Nanobody recognition of a Paenibacillus carrier domain

The surface covered by this nanobody, on a carrier domain-containing protein from Paenibacillus, comprised an isoleucine-rich helix, a neighbouring loop and the short helical turn beyond it, with polar residues at the margins. All structures described here, and every gain or loss in binding, were computational estimates rather than measurements.

Target sequence: MSDFELEVRSKLQEIVGGLTSADVSEINDNVDLIQDIGLNSIDMIQLIVIVEQKFQIEIPAEDMIISNFQIYGKVIEYILEKVNVKGGDV

Starting nanobody: EVQLAESGGGLVEPGGSLRLSCAASGRTVSELLMGWGRQAPGKQRELVATILPGDRLLYVDSVKGRFTISRDNAKNTVYLQMNSLKPEDTAVYYCNAIEEVGTVVTELSWGQGTQVTVSS

In silico complex, binder last:
């Protein structure tokens, strides 16, 4: 796992930890933030707002669907893809 | 304090359309994150659509492409245009207001709800 991916994972774990009283220290990629962690609609909006701010990305309209931010590992993959595009040649 | 009043619900056939309205008072809708939720009988209230910062529109998967949220700042009103309605869209629809300060979002209010019934 790259140092960059480790940083993204650390930041996202901190973000999720701030949204729940549950212990997130061993959160894994298959965790459902709504069904397993119990984030409600406001928590999901809060997550999206913080992710854009912390990672300096702008989520496009076609990706603004709740399920894109529901599974922890998919959120990680999404952030890695968007930050690489922002910082890369593409 | 913000007060929200929903209207526009009714009975409609599958495939039909409705336009819901949410009149706001006490605050201006342009300074808030306005949205819609719904609650079907025996189920929890779920997010339907929200206007996020930068006027980006967030939807739940089941309504994306069929429902459109919009805002009229002059009338201090938010709308939900619902097209291609399905029986599973049957629910009480609620308008909500969220305040964003920095990156912190806080739920301010929900309206009283308006019933939408889609039946064959």
């Amino acid at each position: 796992m790259s140092d960059f991916e480790l940083e993204v994972r650390s930041k996202l774990q901190e973000i999720v930890g701030g949204l729940t009283s549950a212990d997130v220290s061993e959160i894994n990629d298959n965790v459902d933030l709504i069904q397993d962690i119990g984030l409600n609609s406001i928590d999901m909006i809060q997550l999206i707002v913080i992710v854009e701010q912390k990672f300096q990305i702008e989520i496009p309209a076609e990706d603004m669907i709740i399920s894109n931010f529901q599974i922890y590992g998919k959120v990680i993959e999404y952030i890695l893809e968007k930050v690489n595009v922002k910082g890369g040649d593409v | 304090e913000v007060q929200l009043a929903e209207s526009g619900g009714g009975l409609v056939e599958p495939g039909g359309s409705l336009r819901l309205s949410c009149a706001a008072s006490g605050r201006t809708v342009s300074e808030l994150l306005m949205g819609w939720g719904r609650q079907a009988p025996g189920k929890q209230r779920e997010l339907v659509a929200t206007i996020l910062p930068g006027d980006r529109l967030l939807y739940v998967d089941s309504v994306k492409g069929r429902f459109t949220i919009s805002r009229d700042n002059a009338k201090n009103t938010v709308y939900l245009q619902m097209n291609s309605l399905k029986p599973e869209d049957t629910a009480v629809y609620y308008c909500n207001a969220i305040e964003e300060v920095g990156t912190v979002v806080t739920e301010l209010s929900w309206g009283q709800g308006t019933q939408v019934t889609v039946s064959s």

Residues are numbered sequentially along each chain, without an antibody numbering scheme. All substitutions were in the binder, and each variant was built on the best design so far, initially the starting nanobody.

1. Changing leucine 58 to tyrosine in CDR2 was predicted to destabilize the complex greatly. The leucine had nestled among target Ile48, Met64, Ile65 and Ile66, and the variant could not be placed reliably on the target. A larger ring with a polar hydroxyl probably suited this hydrophobic patch poorly.

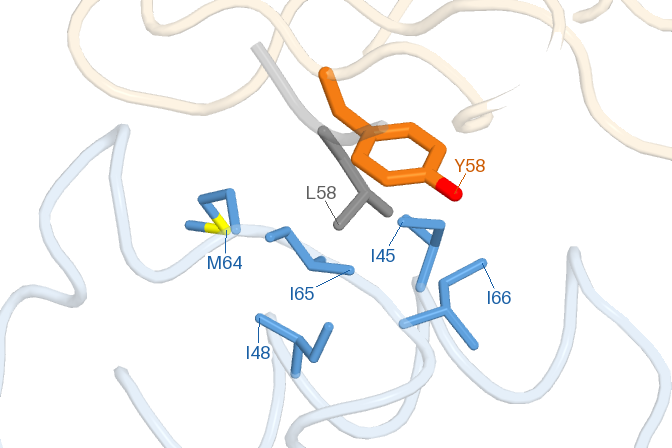
Leucine 58 to tyrosine near target Ile48, Met64, Ile65 and Ile66, with the old side chain gray, the new one orange and target residues blue. Here and below, any dashes link polar atoms that lie close in one sampled model; only those that persist from model to model count as bonds in the text.

2. With arginine 56 to tyrosine in CDR2 and asparagine 96 to tyrosine in CDR3, estimated affinity fell far below that of the starting design. Arg56 had formed a salt bridge with target Glu52 and lain against target Met64, while Asn96 only grazed target Ile42. No dependable binding mode emerged. Losing the charge pair was a plausible cause, though added bulk at 96 may have contributed.

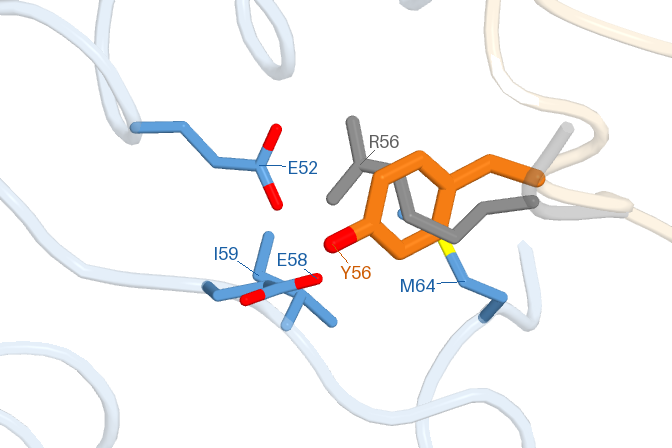
Arginine 56 to tyrosine, overlaid on the earlier design's pose, near target Glu52 and Met64.

3. Judged against the starting design, leucine 58 to alanine with glutamate 107 to arginine in CDR3 sharply diminished predicted binding. The variant's position on the target was uncertain. Alanine would leave much of the leucine's patch unfilled, while arginine reversed the charge of a residue resting on target Ile42.

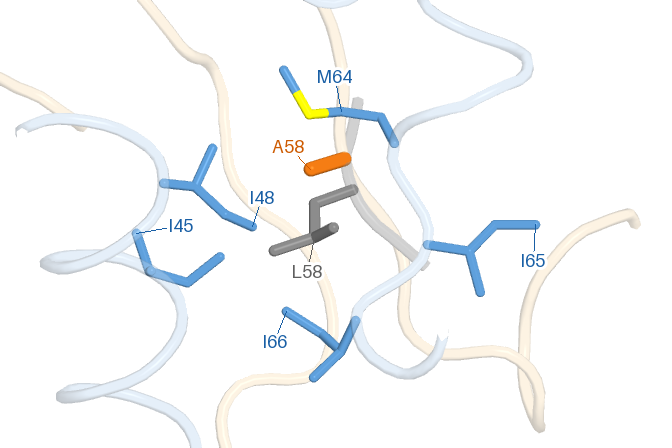
Leucine 58 to alanine near target Ile48, Met64, Ile65 and Ile66.

4. Leucine 57 to tryptophan with leucine 58 to glycine left the modelled complex much less stable, without a well-defined arrangement. Leu57 had only brushed target Met64, so a large ring there probably could not make up for removing the neighbouring side chain.

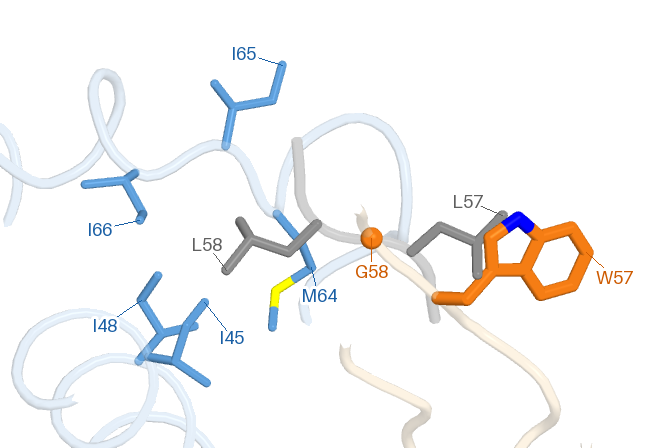
Leucine 58 to glycine and leucine 57 to tryptophan near target Ile48, Met64 and Ile66.

5. The variant combining leucine 58 to alanine with threonine 103 to arginine in CDR3 had a far lower estimated affinity. Thr103 had lain against target Gln53 and hydrogen-bonded through its backbone to target Gln46. Again no reliable pose resulted, which cast suspicion on the alanine shared with variant 3.

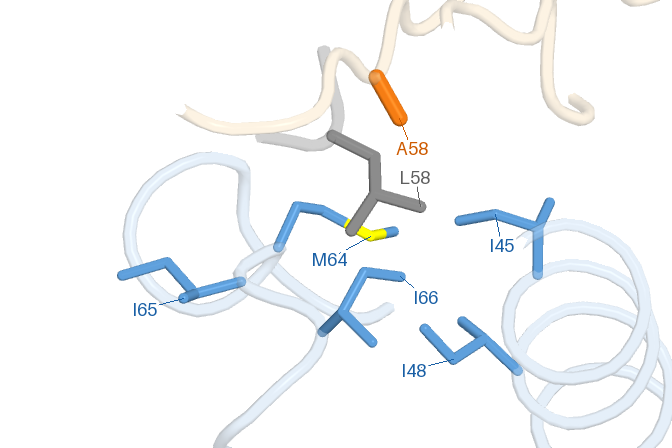
Leucine 58 to alanine beside target Ile45, Ile48 and Met64.

6. Compared with the starting design, isoleucine 98 to methionine and threonine 103 to histidine, both in CDR3, improved predicted binding. Met98 kept the contact with target Ile42 and also reached target Ile45, as suits a longer, flexible hydrophobic chain. His103 retained the threonine's contacts. Target Ile45 also gained binder Val105 as a partner and lost binder Leu47. Neither substitution could be credited alone, and both were carried forward.

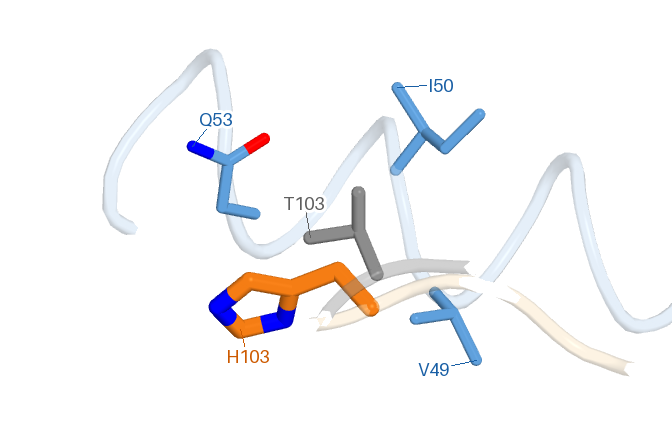
Threonine 103 to histidine near target Val49, Ile50 and Gln53.

7. Threonine 50 to proline with leucine 57 to glycine, both in CDR2, was predicted to destabilize the complex. Position 50 still met target Ile45, position 57 still skimmed target Met64, and binder Lys64 gained a hydrogen bond to the backbone of target Ala61. These contacts did not explain the loss; proline and glycine may have disturbed the binder's backbone.

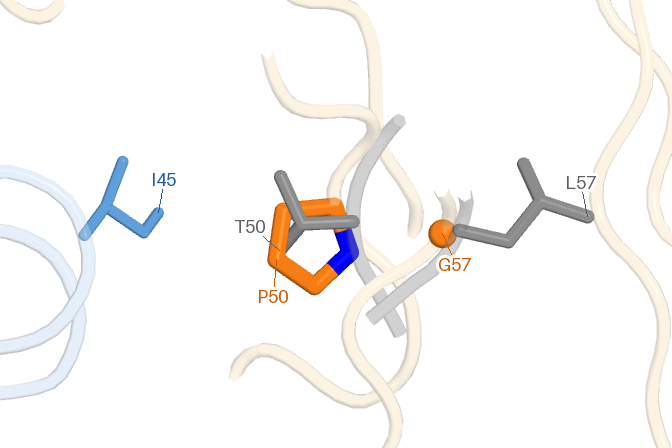
Threonine 50 to proline and leucine 57 to glycine, with target Ile45.

8. For histidine 103 to threonine with valine 104 to threonine in CDR3, estimated affinity was lower than that of the best design so far. Position 103 kept its contacts with target Gln46 and Gln53, and position 104 remained marginal to Gln46, leaving the decline unexplained.

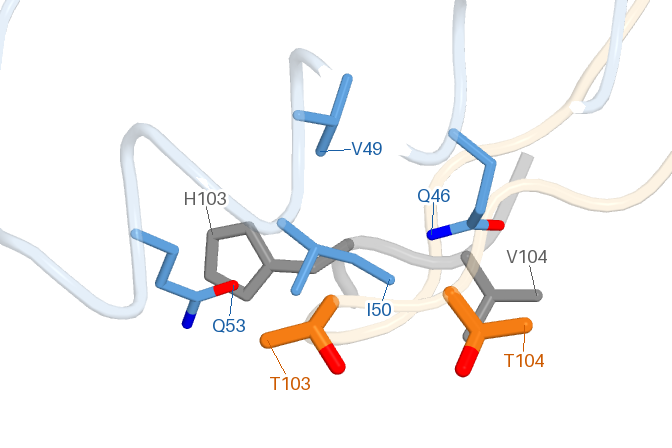
Histidine 103 to threonine and valine 104 to threonine near target Gln46 and Gln53.

9. Against the best design so far, leucine 58 to aspartate with tyrosine 59 to serine in CDR2 greatly diminished predicted binding. No trustworthy complex was obtained. Tyr59 had bonded backbone to backbone with target Met64 and Ile66, which serine could in principle also do. Burying a carboxylate among hydrophobic residues therefore seemed the likelier problem.

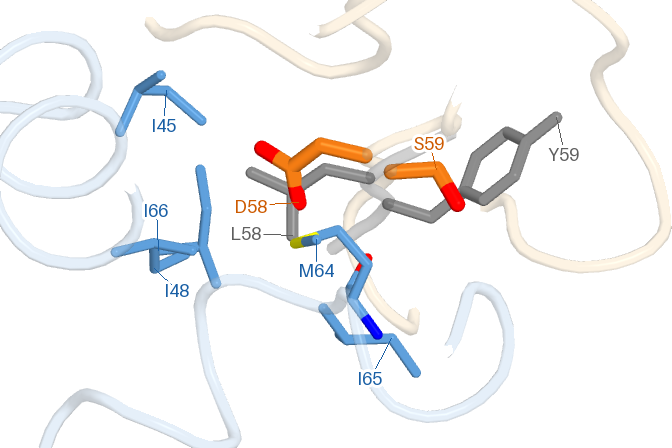
Leucine 58 to aspartate and tyrosine 59 to serine near target Met64, Ile65 and Ile66.

10. Threonine 28 to asparagine in CDR1, together with glutamate 107 to aspartate, stabilized the modelled complex. Neither residue at 28 made lasting contact with the target, and the shorter Asp107 rested on target Ile42 as glutamate had. The contacts offered no clear reason for the gain. Both substitutions were kept.

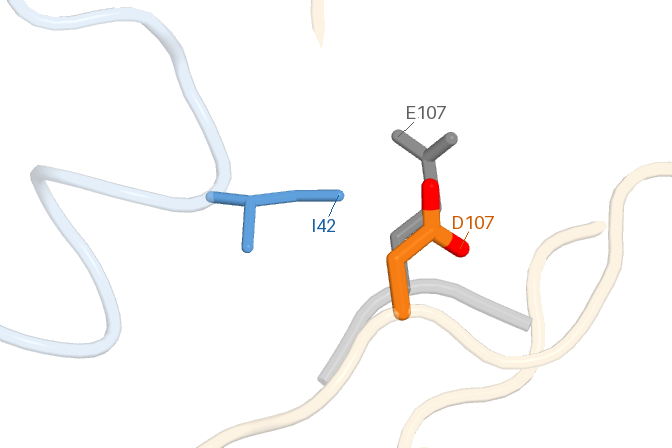
Glutamate 107 to aspartate beside target Ile42.

11. The histidine 103 to leucine, valine 104 to serine variant had a lower estimated affinity than the best design so far. Leu103 preserved the backbone bond to target Gln46 and the contact with target Gln53, while Ser104 stayed peripheral. Histidine may have fitted this partly polar edge better, but as in variant 8, position 104 had changed too.

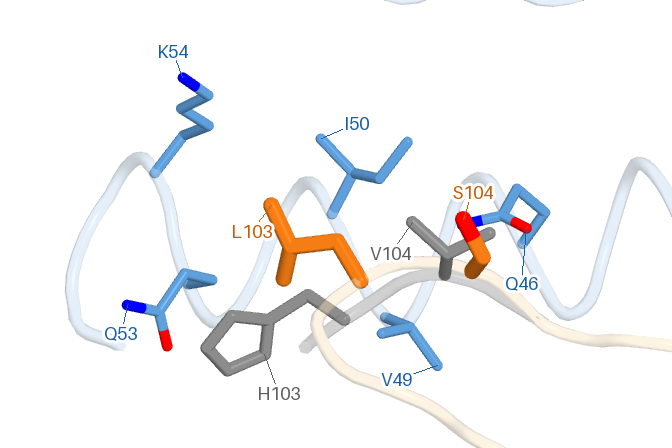
Histidine 103 to leucine and valine 104 to serine near target Gln46, Ile50 and Gln53.

12. Relative to the best design so far, leucine 33 to isoleucine in CDR1 with arginine 56 to serine sharply reduced predicted binding. Ser56 lost the salt bridge to target Glu52 and scarcely reached target Met64. Ile33 lightly touched target Val49 as well as Ile45. New contacts of binder Glu100 with target Val49, and a hydrogen bond from binder His103 to target Gln53, did not compensate. As in variant 2, the missing arginine was a likely cause.

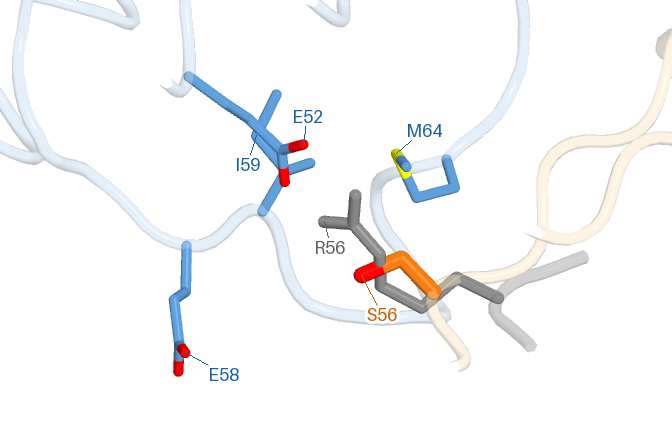
Arginine 56 to serine near target Glu52 and Met64.

13. Histidine 103 to threonine with aspartate 107 to glutamate, restoring both starting residues, was predicted to destabilize the complex. Contacts with target Gln46, Gln53 and Ile42 persisted. The result suggested that His103, Asp107 or both had contributed to the earlier gains, through something subtler than a change of partners.

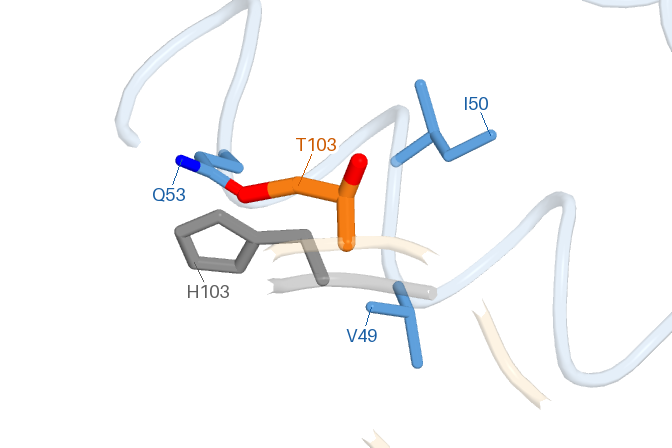
Histidine 103 to threonine near target Val49, Ile50 and Gln53.

14. Estimated affinity for leucine 52 to valine in CDR2 with valine 105 to alanine in CDR3 was far below that of the best design so far. Leu52 had touched target Ile45 and Met64, while Val105 covered target Ile45, Gln46 and Val49 and bonded to Gln46 through its backbone. The variant found no convincing pose, plausibly because both smaller side chains withdrew hydrophobic surface around Ile45.

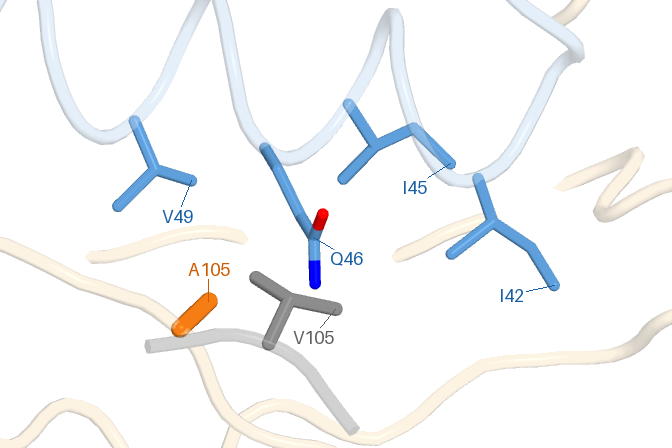
Valine 105 to alanine near target Ile45, Gln46 and Val49.

15. Judged against the best design so far, leucine 33 to lysine alone greatly diminished predicted binding. The leucine had only grazed target Ile45, and lysine made similarly faint contact with target Ile45 and Val49. A charge beside these nonpolar residues was probably costly, however light the contact.

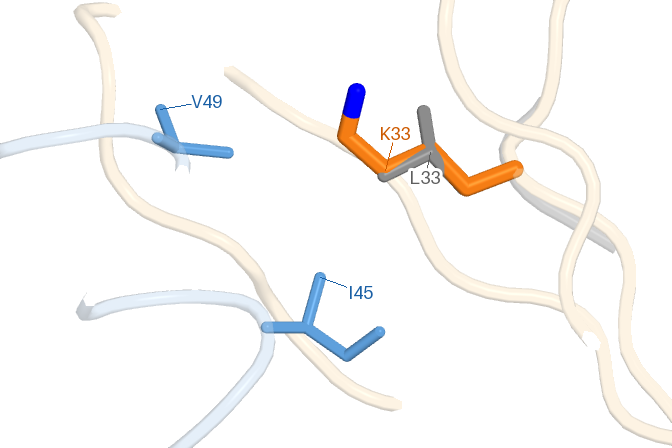
Leucine 33 to lysine near target Ile45 and Val49.

16. Proline 53 to arginine in CDR2 stabilized the modelled complex and was carried forward. Neither residue engaged the target consistently, although binder Glu100 gained contact with target Val49. The benefit may have been indirect, through a freer loop backbone or a positive charge facing an acidic target.

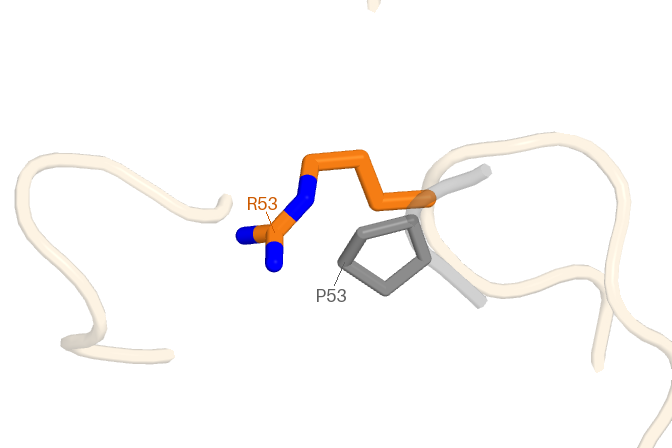
Proline 53 to arginine, with no target residue close enough to be drawn.

17. The variant with leucine 58 to tyrosine and aspartate 107 to glutamine had a far lower estimated affinity. Tyr58 kept the leucine's partners and added target Ile45, while Gln107 stayed on target Ile42. Binder Leu47 also reached Ile42, and binder Lys64 bonded to the backbone of target Ala61. However, binder Tyr59 lost its backbone hydrogen bond to target Ile66, suggesting that the ring had displaced the adjoining backbone.

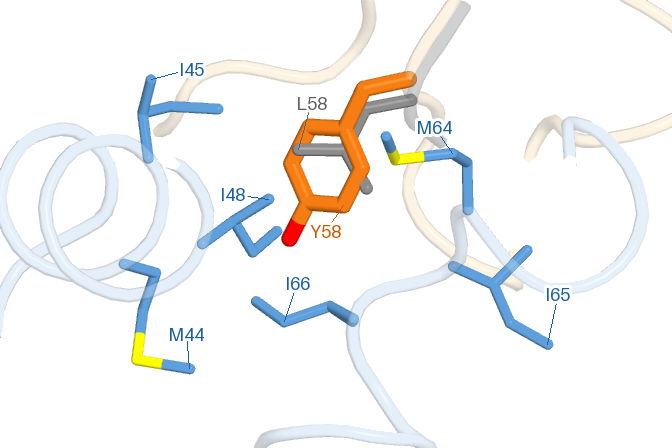
Leucine 58 to tyrosine among target Ile45, Ile48, Met64 and Ile66.

18. Compared with the best design so far, leucine 58 to phenylalanine with valine 104 to isoleucine diminished predicted binding. Phe58 also extended to target Ile45, but binder Met98 lost its contact there, and Ile104 remained marginal to target Gln46. The decline was less severe than with tyrosine, perhaps because the ring lacked a hydroxyl, though the accompanying substitutions differed.

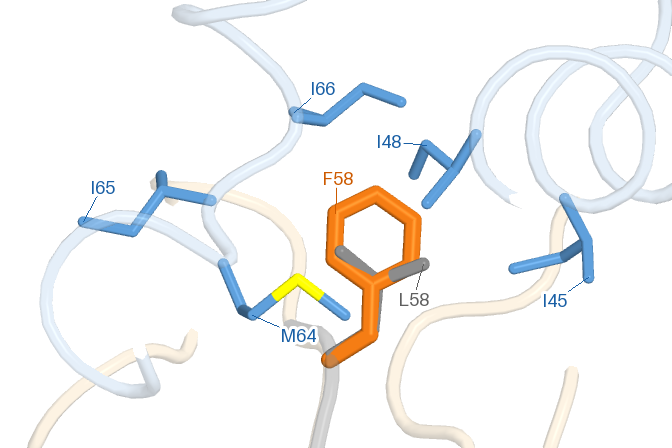
Leucine 58 to phenylalanine among target Ile45, Ile48, Met64 and Ile66.

19. Leucine 52 to threonine with aspartate 107 to glutamate was predicted to destabilize the complex. The new residues still met target Met64 and Ile42, respectively. Binder Arg53 gained a salt bridge to target Glu52, and binder Leu58 reached target Ile45 while binder Met98 lost it. A smaller, polar residue beside Met64, or the longer acid at 107, may have outweighed the gains.

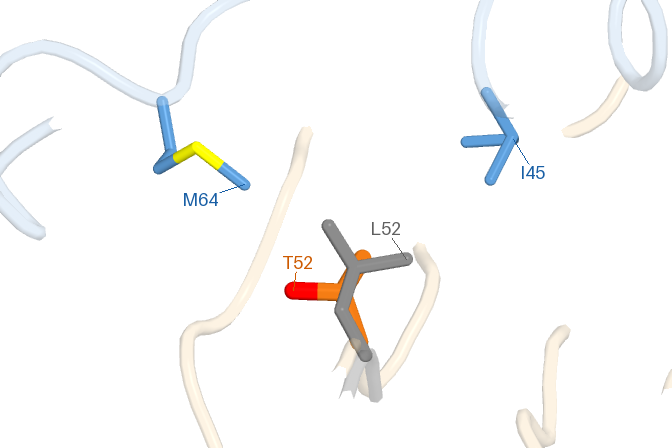
Leucine 52 to threonine near target Ile45 and Met64.

The best design overall was variant 16, carrying threonine 28 to asparagine, proline 53 to arginine, isoleucine 98 to methionine, threonine 103 to histidine and glutamate 107 to aspartate. Its predicted binding was far better than that of the starting nanobody, and its interface was modelled with confidence.

Final nanobody: EVQLAESGGGLVEPGGSLRLSCAASGRNVSELLMGWGRQAPGKQRELVATILRGDRLLYVDSVKGRFTISRDNAKNTVYLQMNSLKPEDTAVYYCNAMEEVGHVVTDLSWGQGTQVTVSS

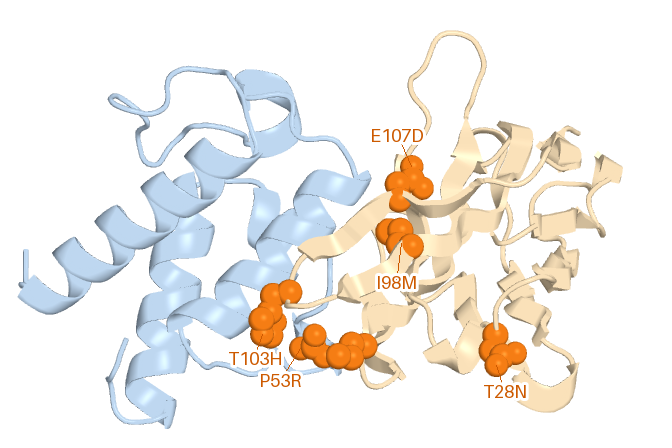
The final complex, with the target pale blue, the binder pale orange and side chains that differ from the start as orange spheres.

On this target, the predictions favored a medium-sized aliphatic side chain, binder Leu58, against target Ile48, Met64, Ile65 and Ile66. Beside it they favored binder Tyr59 pairing backbones with the target, Leu52 on target Met64, and the positive Arg56 opposite target Glu52. Binder framework residues Leu47, Val60, Asp61 and Lys64 completed this side of the interface but were never varied. Along the target's helix, the preferred binder had hydrophobic Met98 and Val105 covering Ile42, Ile45 and Val49, backbone bonds to Gln46, His103 beside Gln53 and the short Asp107 beside Ile42. Arginine at binder position 53 helped without steady contact.

The predictions disfavored small, charged or aromatic residues at binder position 58, lysine at 33, loss of Arg56, and smaller side chains at 52 and 105, although most of these were tested only in pairs. Extra contacts alone did not ensure better predicted binding, which seemed to depend more on a close hydrophobic fit with the backbone bonds and salt bridge intact.